Mutations in an antibody Fv modelled against ribosome modulation factor

The target was ribosome modulation factor from Pseudomonas: MAVDLPIPAPSGFDCWNRSLQGAFKKGVLAFLDGKPVSDCPYRDKRKDDGRLSWSRSYITAWHSGYQHCQRQQEAASE

The starting Fv, numbered sequentially along each chain, was: VH: DVQLQESGPSLVKPSQTLSLTCSVTGDPDRYDRWSWIRKFPGNRLEYMGYVSSSGYPSYNPSLKSRISITRDTSKNQYYLDLNSVTTEDTATYYCANFSGSYWGQGTLVTVSA VL: DIVLTQSPATLSVTPGNSVSLSCRASQSVGGFLHWYQQKSHESPRLLIKAGNILQSGIPSRFSGSGSGTDFTLSINSVETEDFGMYFCQQIAGSLFTFGGGTKLEIK

A model of the two together, with the target as the first chain:
Amino acid sequence: MAVDLPIPAPSGFDCWNRSLQGAFKKGVLAFLDGKPVSDCPYRDKRKDDGRLSWSRSYITAWHSGYQHCQRQQEAASE
Amino acid sequence: DVQLQESGPSLVKPSQTLSLTCSVTGDPDRYDRWSWIRKFPGNRLEYMGYVSSSGYPSYNPSLKSRISITRDTSKNQYYLDLNSVTTEDTATYYCANFSGSYWGQGTLVTVSA
Amino acid sequence: DIVLTQSPATLSVTPGNSVSLSCRASQSVGGFLHWYQQKSHESPRLLIKAGNILQSGIPSRFSGSGSGTDFTLSINSVETEDFGMYFCQQIAGSLFTFGGGTKLEIK
């Protein structure tokens, strides 16, 4: 089942990986809490050979949630 | 957690500038935007505006010509200046963080000759 | 400007009974609506963020519902400490506005 959001979900959200839905929601909640973008809890962890891990997907999902909420808030009266 | 406290004069004469300070203690770096809100006699609340930690303000358009909200991050202080006040500016003034999770105690400012 | 109309203006209730407070917006605010309680001589206290997110430290008898233009604050089994003013606030767009408030008083 999809993660519940306090604001309208972006298109296709129900089809996302549930862990990425959770990261997105944390970004939404951080915006609503008035937290800065630096509050992102996910860190970029490189593998031993320098390749990026799944953590980049979580960072991207969190920032997308934060920005989605911000855009929704800014657009609501326009 | 943060704590907010308003300070400033309780009496201001018409045509003068109302100047208030919001002092923030605790862990203010956890929050980005800081707001001023006022409550008029009769329980009507008005959002006045905010300033971001980087110094960018957003103002209620009805106040835009008279209002300035600024900050001094070295002191964790946020300032409200409202120019050219009239008796209609008599209200209790609050500072709060953007989300409204933390509020100061409020300070009553009376504008009277 | 987005006008928030709260109803009723005054709500008399016997402790132990449940109540619902209404906030209606003149245009859609999405989910961007907060609920506050304010008791005499106190600062506003955030109860519900974004329509339905109960804030830390707020009793579970409080809940929020609705989106768009119609929002409800529900108090299940009102307690004596719940009496006071209740305000909704919308944060959609560049101008945030408050409703006129509902006074919850003892019947």

Every structure described here, and every gain, loss or lack of change, was computed rather than measured.

The first mutant, heavy-chain Y31→N and S99→G, ranked worse than the starting design. Heavy-chain Y31 had rested against target K35, and S99 against target D33. The mutant could not be placed reliably on the target, so the cost of shortening either side chain remained unclear.

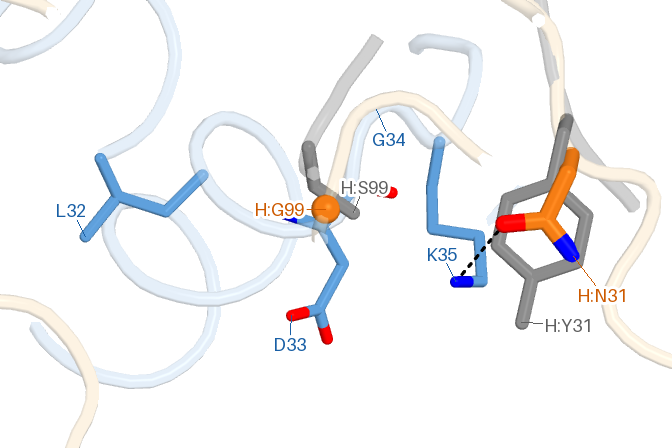
Heavy-chain Y31→N and S99→G near target D33 and K35, with old side chains in gray, new ones in orange and target residues in blue. Dashes in these pictures mark polar contacts in a single prediction; the description keeps to bonds found in a majority of the models.

Light-chain F32→Y, A92→L and F96→W together left the ranking about the same. Light-chain F32 had lain among target I7, L32, C69, Q72 and Q73. In a shifted pose, tyrosine kept I7 and hydrogen-bonded to Q72, while the new leucine and tryptophan contributed little contact. Light-chain G93 lost its backbone-to-backbone bond with target Q73, so gains and losses may have cancelled.

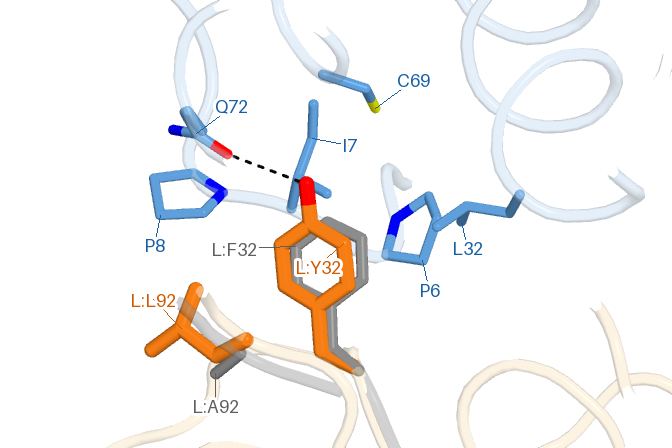
Light-chain F32→Y and A92→L near target I7, L32 and Q72, with the old binder overlaid on the new pose.

Heavy-chain Y31→I with light-chain F32→V and K49→T was predicted to bind far worse. No dependable pose emerged. Besides removing aromatic rings from the interface, these mutations eliminated the framework lysine that had formed a salt bridge with target D33, a charge pairing threonine cannot supply.

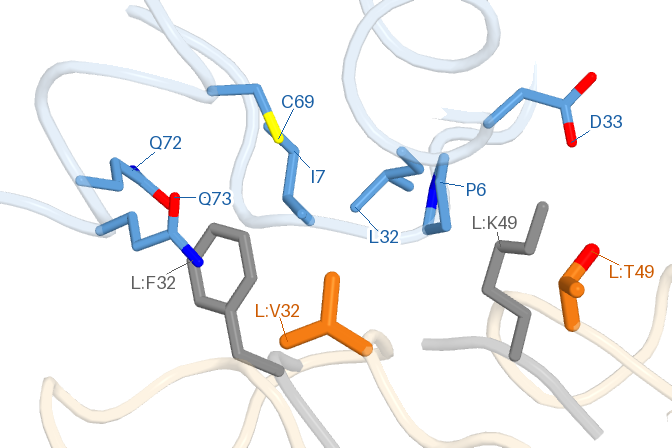
Light-chain F32→V and K49→T beside target I7, L32 and D33.

The calculation neither favored nor disfavored heavy-chain S99→G with light-chain A92→S and F96→R. The pose moved, and the glycine formed a backbone hydrogen bond with target D33, while the new light-chain residues only grazed the target. Heavy-chain R33 gained bonds to target K35 and Y66, but light-chain F32 withdrew from target C69, Q72 and Q73, perhaps offsetting them. The starting design remained the current lead.

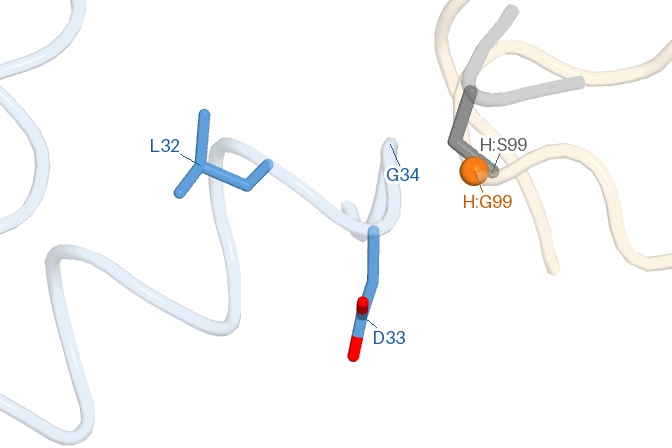
Heavy-chain S99→G beside target L32, D33 and G34.

Heavy-chain D32→Y with light-chain G30→Y and F32→L ranked better and became the current lead. The heavy-chain tyrosine retained the backbone bond to target G34 and packed against K35 instead of P36. Light-chain Y30 reached target P8, which glycine had not engaged; aromatic rings stack well on proline. The new leucine settled against the nonpolar target residues P6, I7 and L32, and neighboring light-chain G31 gained a backbone bond to P6. A closer fit to this proline-rich loop plausibly helped, although no mutation was isolated.

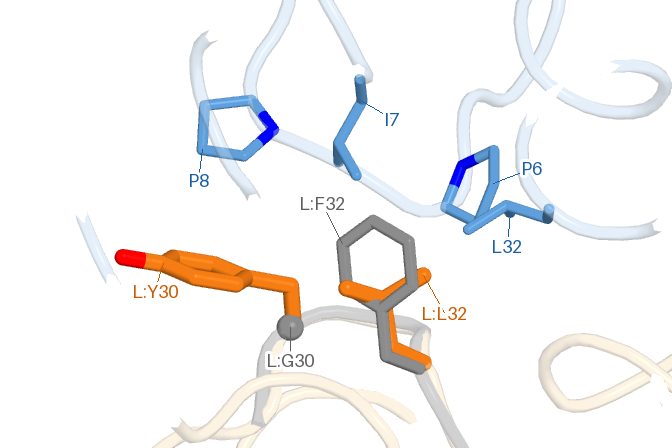
Light-chain F32→L and G30→Y against target P6, I7, P8 and L32, with the old binder overlaid on the new pose.

Heavy-chain D29→I and S99→G, combined with the light-chain reversion L32→F, underperformed severely in silico. The aspartate had only brushed target P36, whereas the leucine had been well packed. Phenylalanine may have suited the altered interface less well than the original one, but without a credible pose this could not be checked.

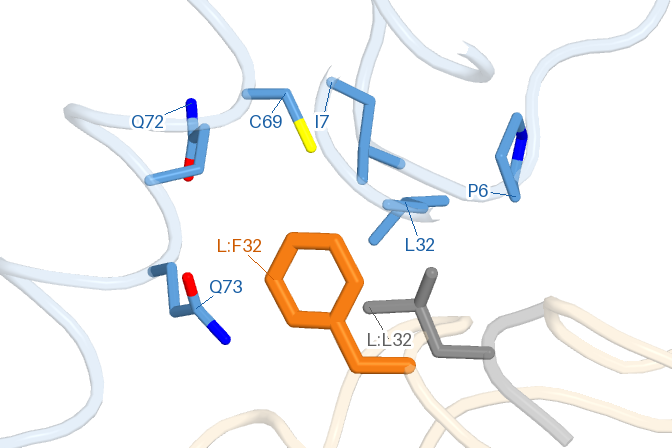
Light-chain L32→F near target P6, I7 and L32.

A much weaker binder was expected from light-chain L32→G and S94→H. The modelled complex was unreliable. Glycine offered no side chain to cover target P6, I7 and L32, which seemed a likelier cause than replacing a serine at the fringe of target A76 and S77.

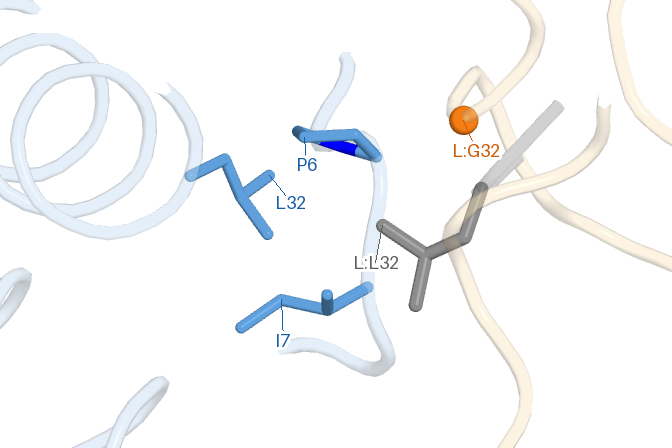
Light-chain L32→G beside target P6, I7 and L32.

Heavy-chain Y32→W and R33→Y were strongly disfavored by the calculation. The arginine had packed on target F31 and hydrogen-bonded to its backbone and to Q73. Adjacent bulky rings may have been unable to reproduce that flexible reach while preserving the backbone bond to target G34, though the mutant's placement was uncertain.

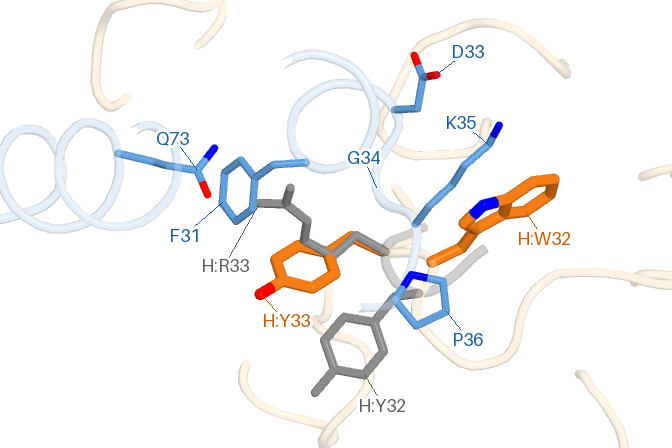
Heavy-chain R33→Y and Y32→W near target F31, G34, K35 and Q73, with the mutant overlaid on the earlier pose.

The pairing of heavy-chain R33→W with light-chain K49→N ranked far worse and gave no trustworthy pose. It removed both the arginine lying on target F31 and the lysine paired with target D33. Either loss could have been responsible.

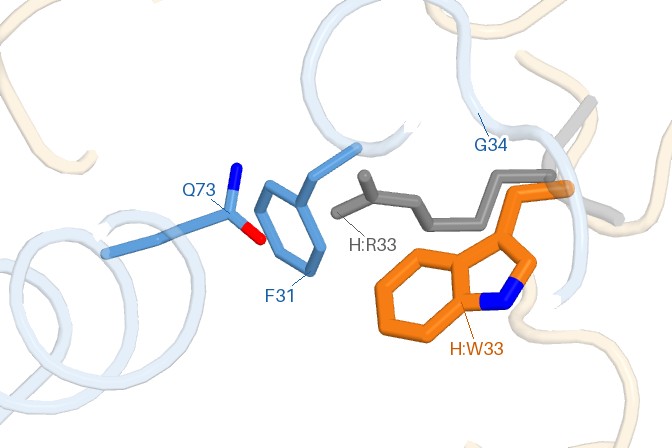
Heavy-chain R33→W near target F31, G34 and Q73, with the mutant overlaid on the earlier pose.

Heavy-chain Y32→N with light-chain Y30→Q and L32→Y was predicted to bind much worse. No convincing complex was obtained. Small amides replaced the rings on target K35 and P8, and a larger, more polar residue replaced the leucine, so lost nonpolar packing was a reasonable explanation.

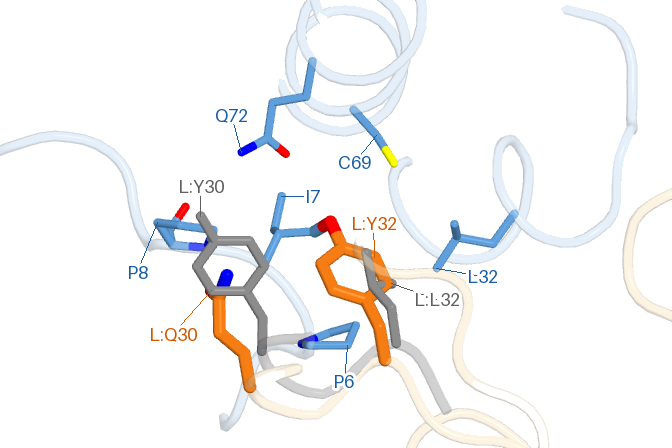
Light-chain L32→Y and Y30→Q beside target P6, I7, P8 and L32.

Heavy-chain F98→L and light-chain I53→N also underperformed by a wide margin in silico. Phenylalanine had covered target L32 and G34, whereas leucine met D33 and G34. Asparagine exchanged the isoleucine's packing on target L29 for a hydrogen bond to K25, and heavy-chain R33 lost its bond to target Q73. Both mutations thus gave up contact with helix leucines, apparently without adequate compensation.

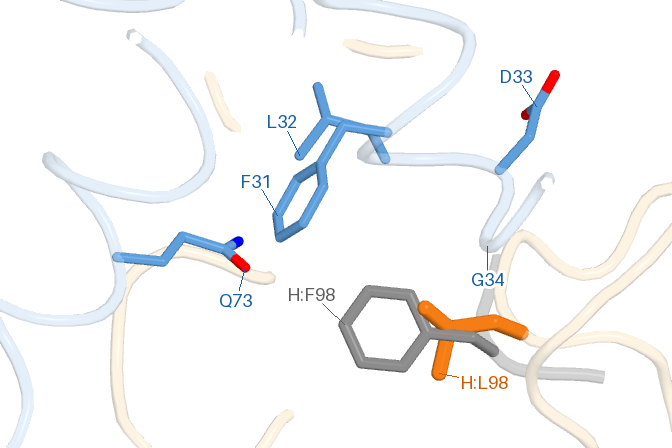
Heavy-chain F98→L near target L32, D33 and G34.

The mutant carrying heavy-chain F98→Y and light-chain A92→L was expected to be a stronger binder and became the current lead. Tyrosine preserved the ring's packing on target L32 and G34 and added a hydroxyl bond to Q73, while heavy-chain R33 gave up its bonds to target Q73 and F31. The leucine packed on target A76, which alanine had scarcely reached, and light-chain S94 gained hydrogen bonds to target S77. The earlier A92→L had made no lasting contact, suggesting that its usefulness depended on the pose.

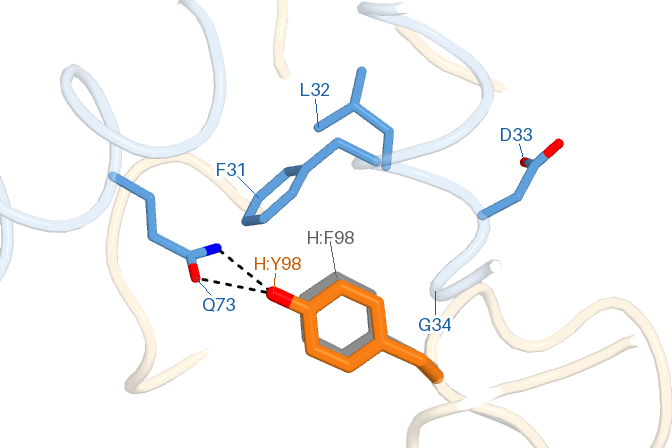
Heavy-chain F98→Y beside target L32, G34 and Q73.

Heavy-chain S99→Y with light-chain N52→F and F96→G ranked far below the current lead. The tyrosine lost the serine's contact with target D33, and heavy-chain Y98 came off target L32. Both light-chain positions remained marginal to the interface. A new salt bridge between heavy-chain R30 and target D39 evidently did not make up for the disturbance in CDR-H3.

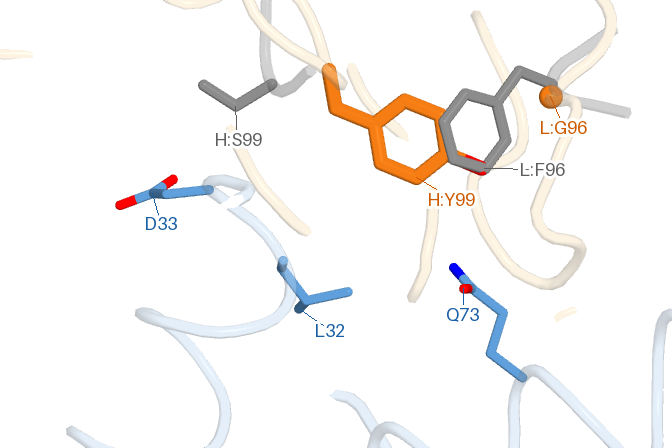
Heavy-chain S99→Y and light-chain F96→G near target L32, D33 and Q73.

The calculation heavily disfavored heavy-chain Y98→L and S99→K with light-chain A50→G. Leucine could not supply the bond to target Q73, and glycine removed the methyl group resting on target P6. Lysine might have complemented target D33, but no reliable pose supported such a pairing.

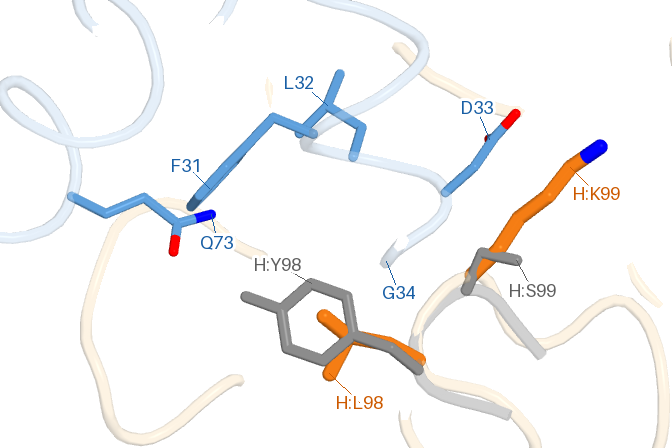
Heavy-chain Y98→L and S99→K near target L32, D33, G34 and Q73.

For heavy-chain Y31→N and S99→W with light-chain A50→W, predicted binding was far worse. Light-chain W50 spread from target P6 onto L29 and L32, and heavy-chain W99 kept contact with target D33. However, the asparagine left target K35, heavy-chain R33 left target F31, and heavy-chain Y98 left target L32 and G34. The large rings may have displaced more useful packing than they provided.

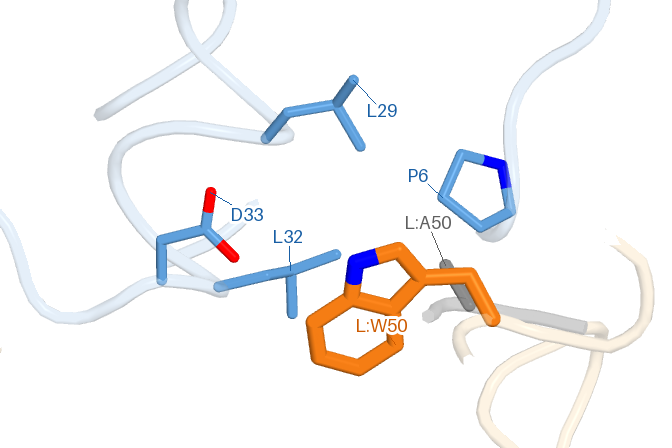
Light-chain A50→W against target P6, L29 and L32.

Heavy-chain Y98→L with light-chain Y30→F ranked worse. Phenylalanine still packed on target P8, but the leucine lost target L32 and the bond to Q73, touching D33 and G34 instead. This pointed to heavy-chain position 98, where leucine had accompanied a decline each time it appeared.

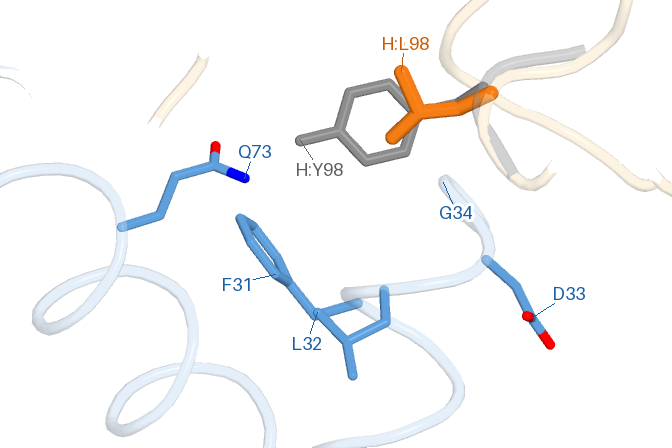
Heavy-chain Y98→L beside target L32, D33, G34 and Q73.

Heavy-chain S99→G with light-chain G93→S outperformed the current lead in silico and replaced it. Glycine again turned packing on target D33 into a backbone hydrogen bond, perhaps by allowing a closer approach. The new serine only skimmed target A76 and S77, but nearby light-chain I91 regained a backbone bond to target Q73. Since S99→G had also appeared in neutral and poorer mutants, any benefit probably depended on its companions.

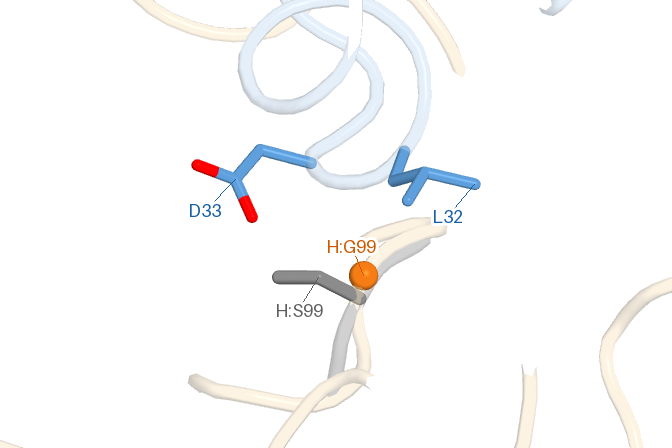
Heavy-chain S99→G beside target L32 and D33.

Heavy-chain P28→S and light-chain S94→R were predicted to bind about as well as the current lead and were not retained. Neither residue at heavy-chain position 28 engaged the target. Arginine kept the backbone bond to target S77 and substituted packing for the serine's side-chain bond, apparently an even exchange.

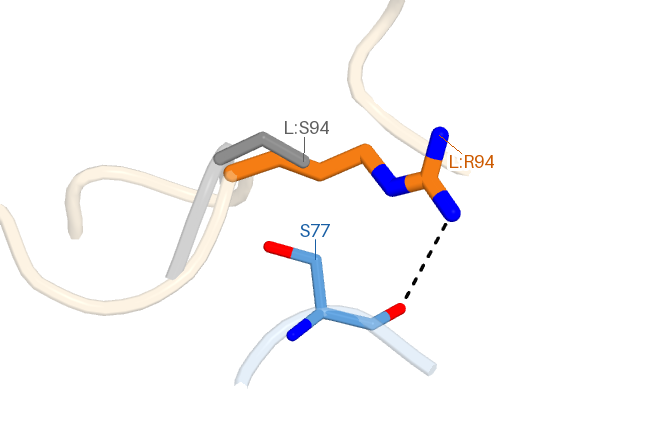
Light-chain S94→R beside target S77.

The best design therefore carried heavy-chain D32→Y, F98→Y and S99→G with light-chain G30→Y, F32→L, A92→L and G93→S. It ranked far better than the starting design, and its interface was modelled with confidence.

Its sequence was: VH: DVQLQESGPSLVKPSQTLSLTCSVTGDPDRYYRWSWIRKFPGNRLEYMGYVSSSGYPSYNPSLKSRISITRDTSKNQYYLDLNSVTTEDTATYYCANYGGSYWGQGTLVTVSA VL: DIVLTQSPATLSVTPGNSVSLSCRASQSVYGLLHWYQQKSHESPRLLIKAGNILQSGIPSRFSGSGSGTDFTLSINSVETEDFGMYFCQQILSSLFTFGGGTKLEIK

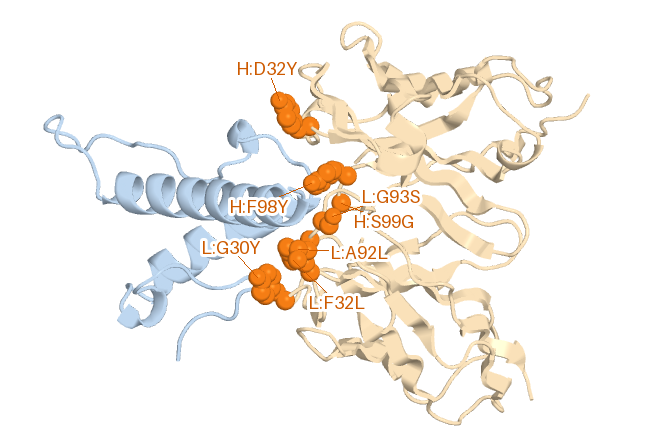
The final complex, with the target in pale blue, the binder in pale orange and side chains differing from the start as orange spheres.

Overall, the predictions favored nonpolar cover for target P6, I7, P8, L29 and L32. On the light chain, this meant an aromatic ring at position 30, leucine at 32, a small alanine at 50 and isoleucines at 53 and 91. Along target F31 to P36, they favored heavy-chain tyrosines at 31 and 32, arginine at 33 and a small residue at 99, allowing backbone bonds to target D33 and G34, while light-chain K49 answered the charge of D33. Heavy-chain position 98 was best served by tyrosine, which combined packing with a bond to target Q73. Light-chain L92 and the backbone at 94 held target A76 and S77.

Because mutations came in groups, these preferences remained inferences. The combinations to avoid were those that stripped the light-chain side chain at 32, removed light-chain K49, replaced heavy-chain Y31 or R33, put leucine at heavy-chain 98, or placed a bulky residue at heavy-chain 99.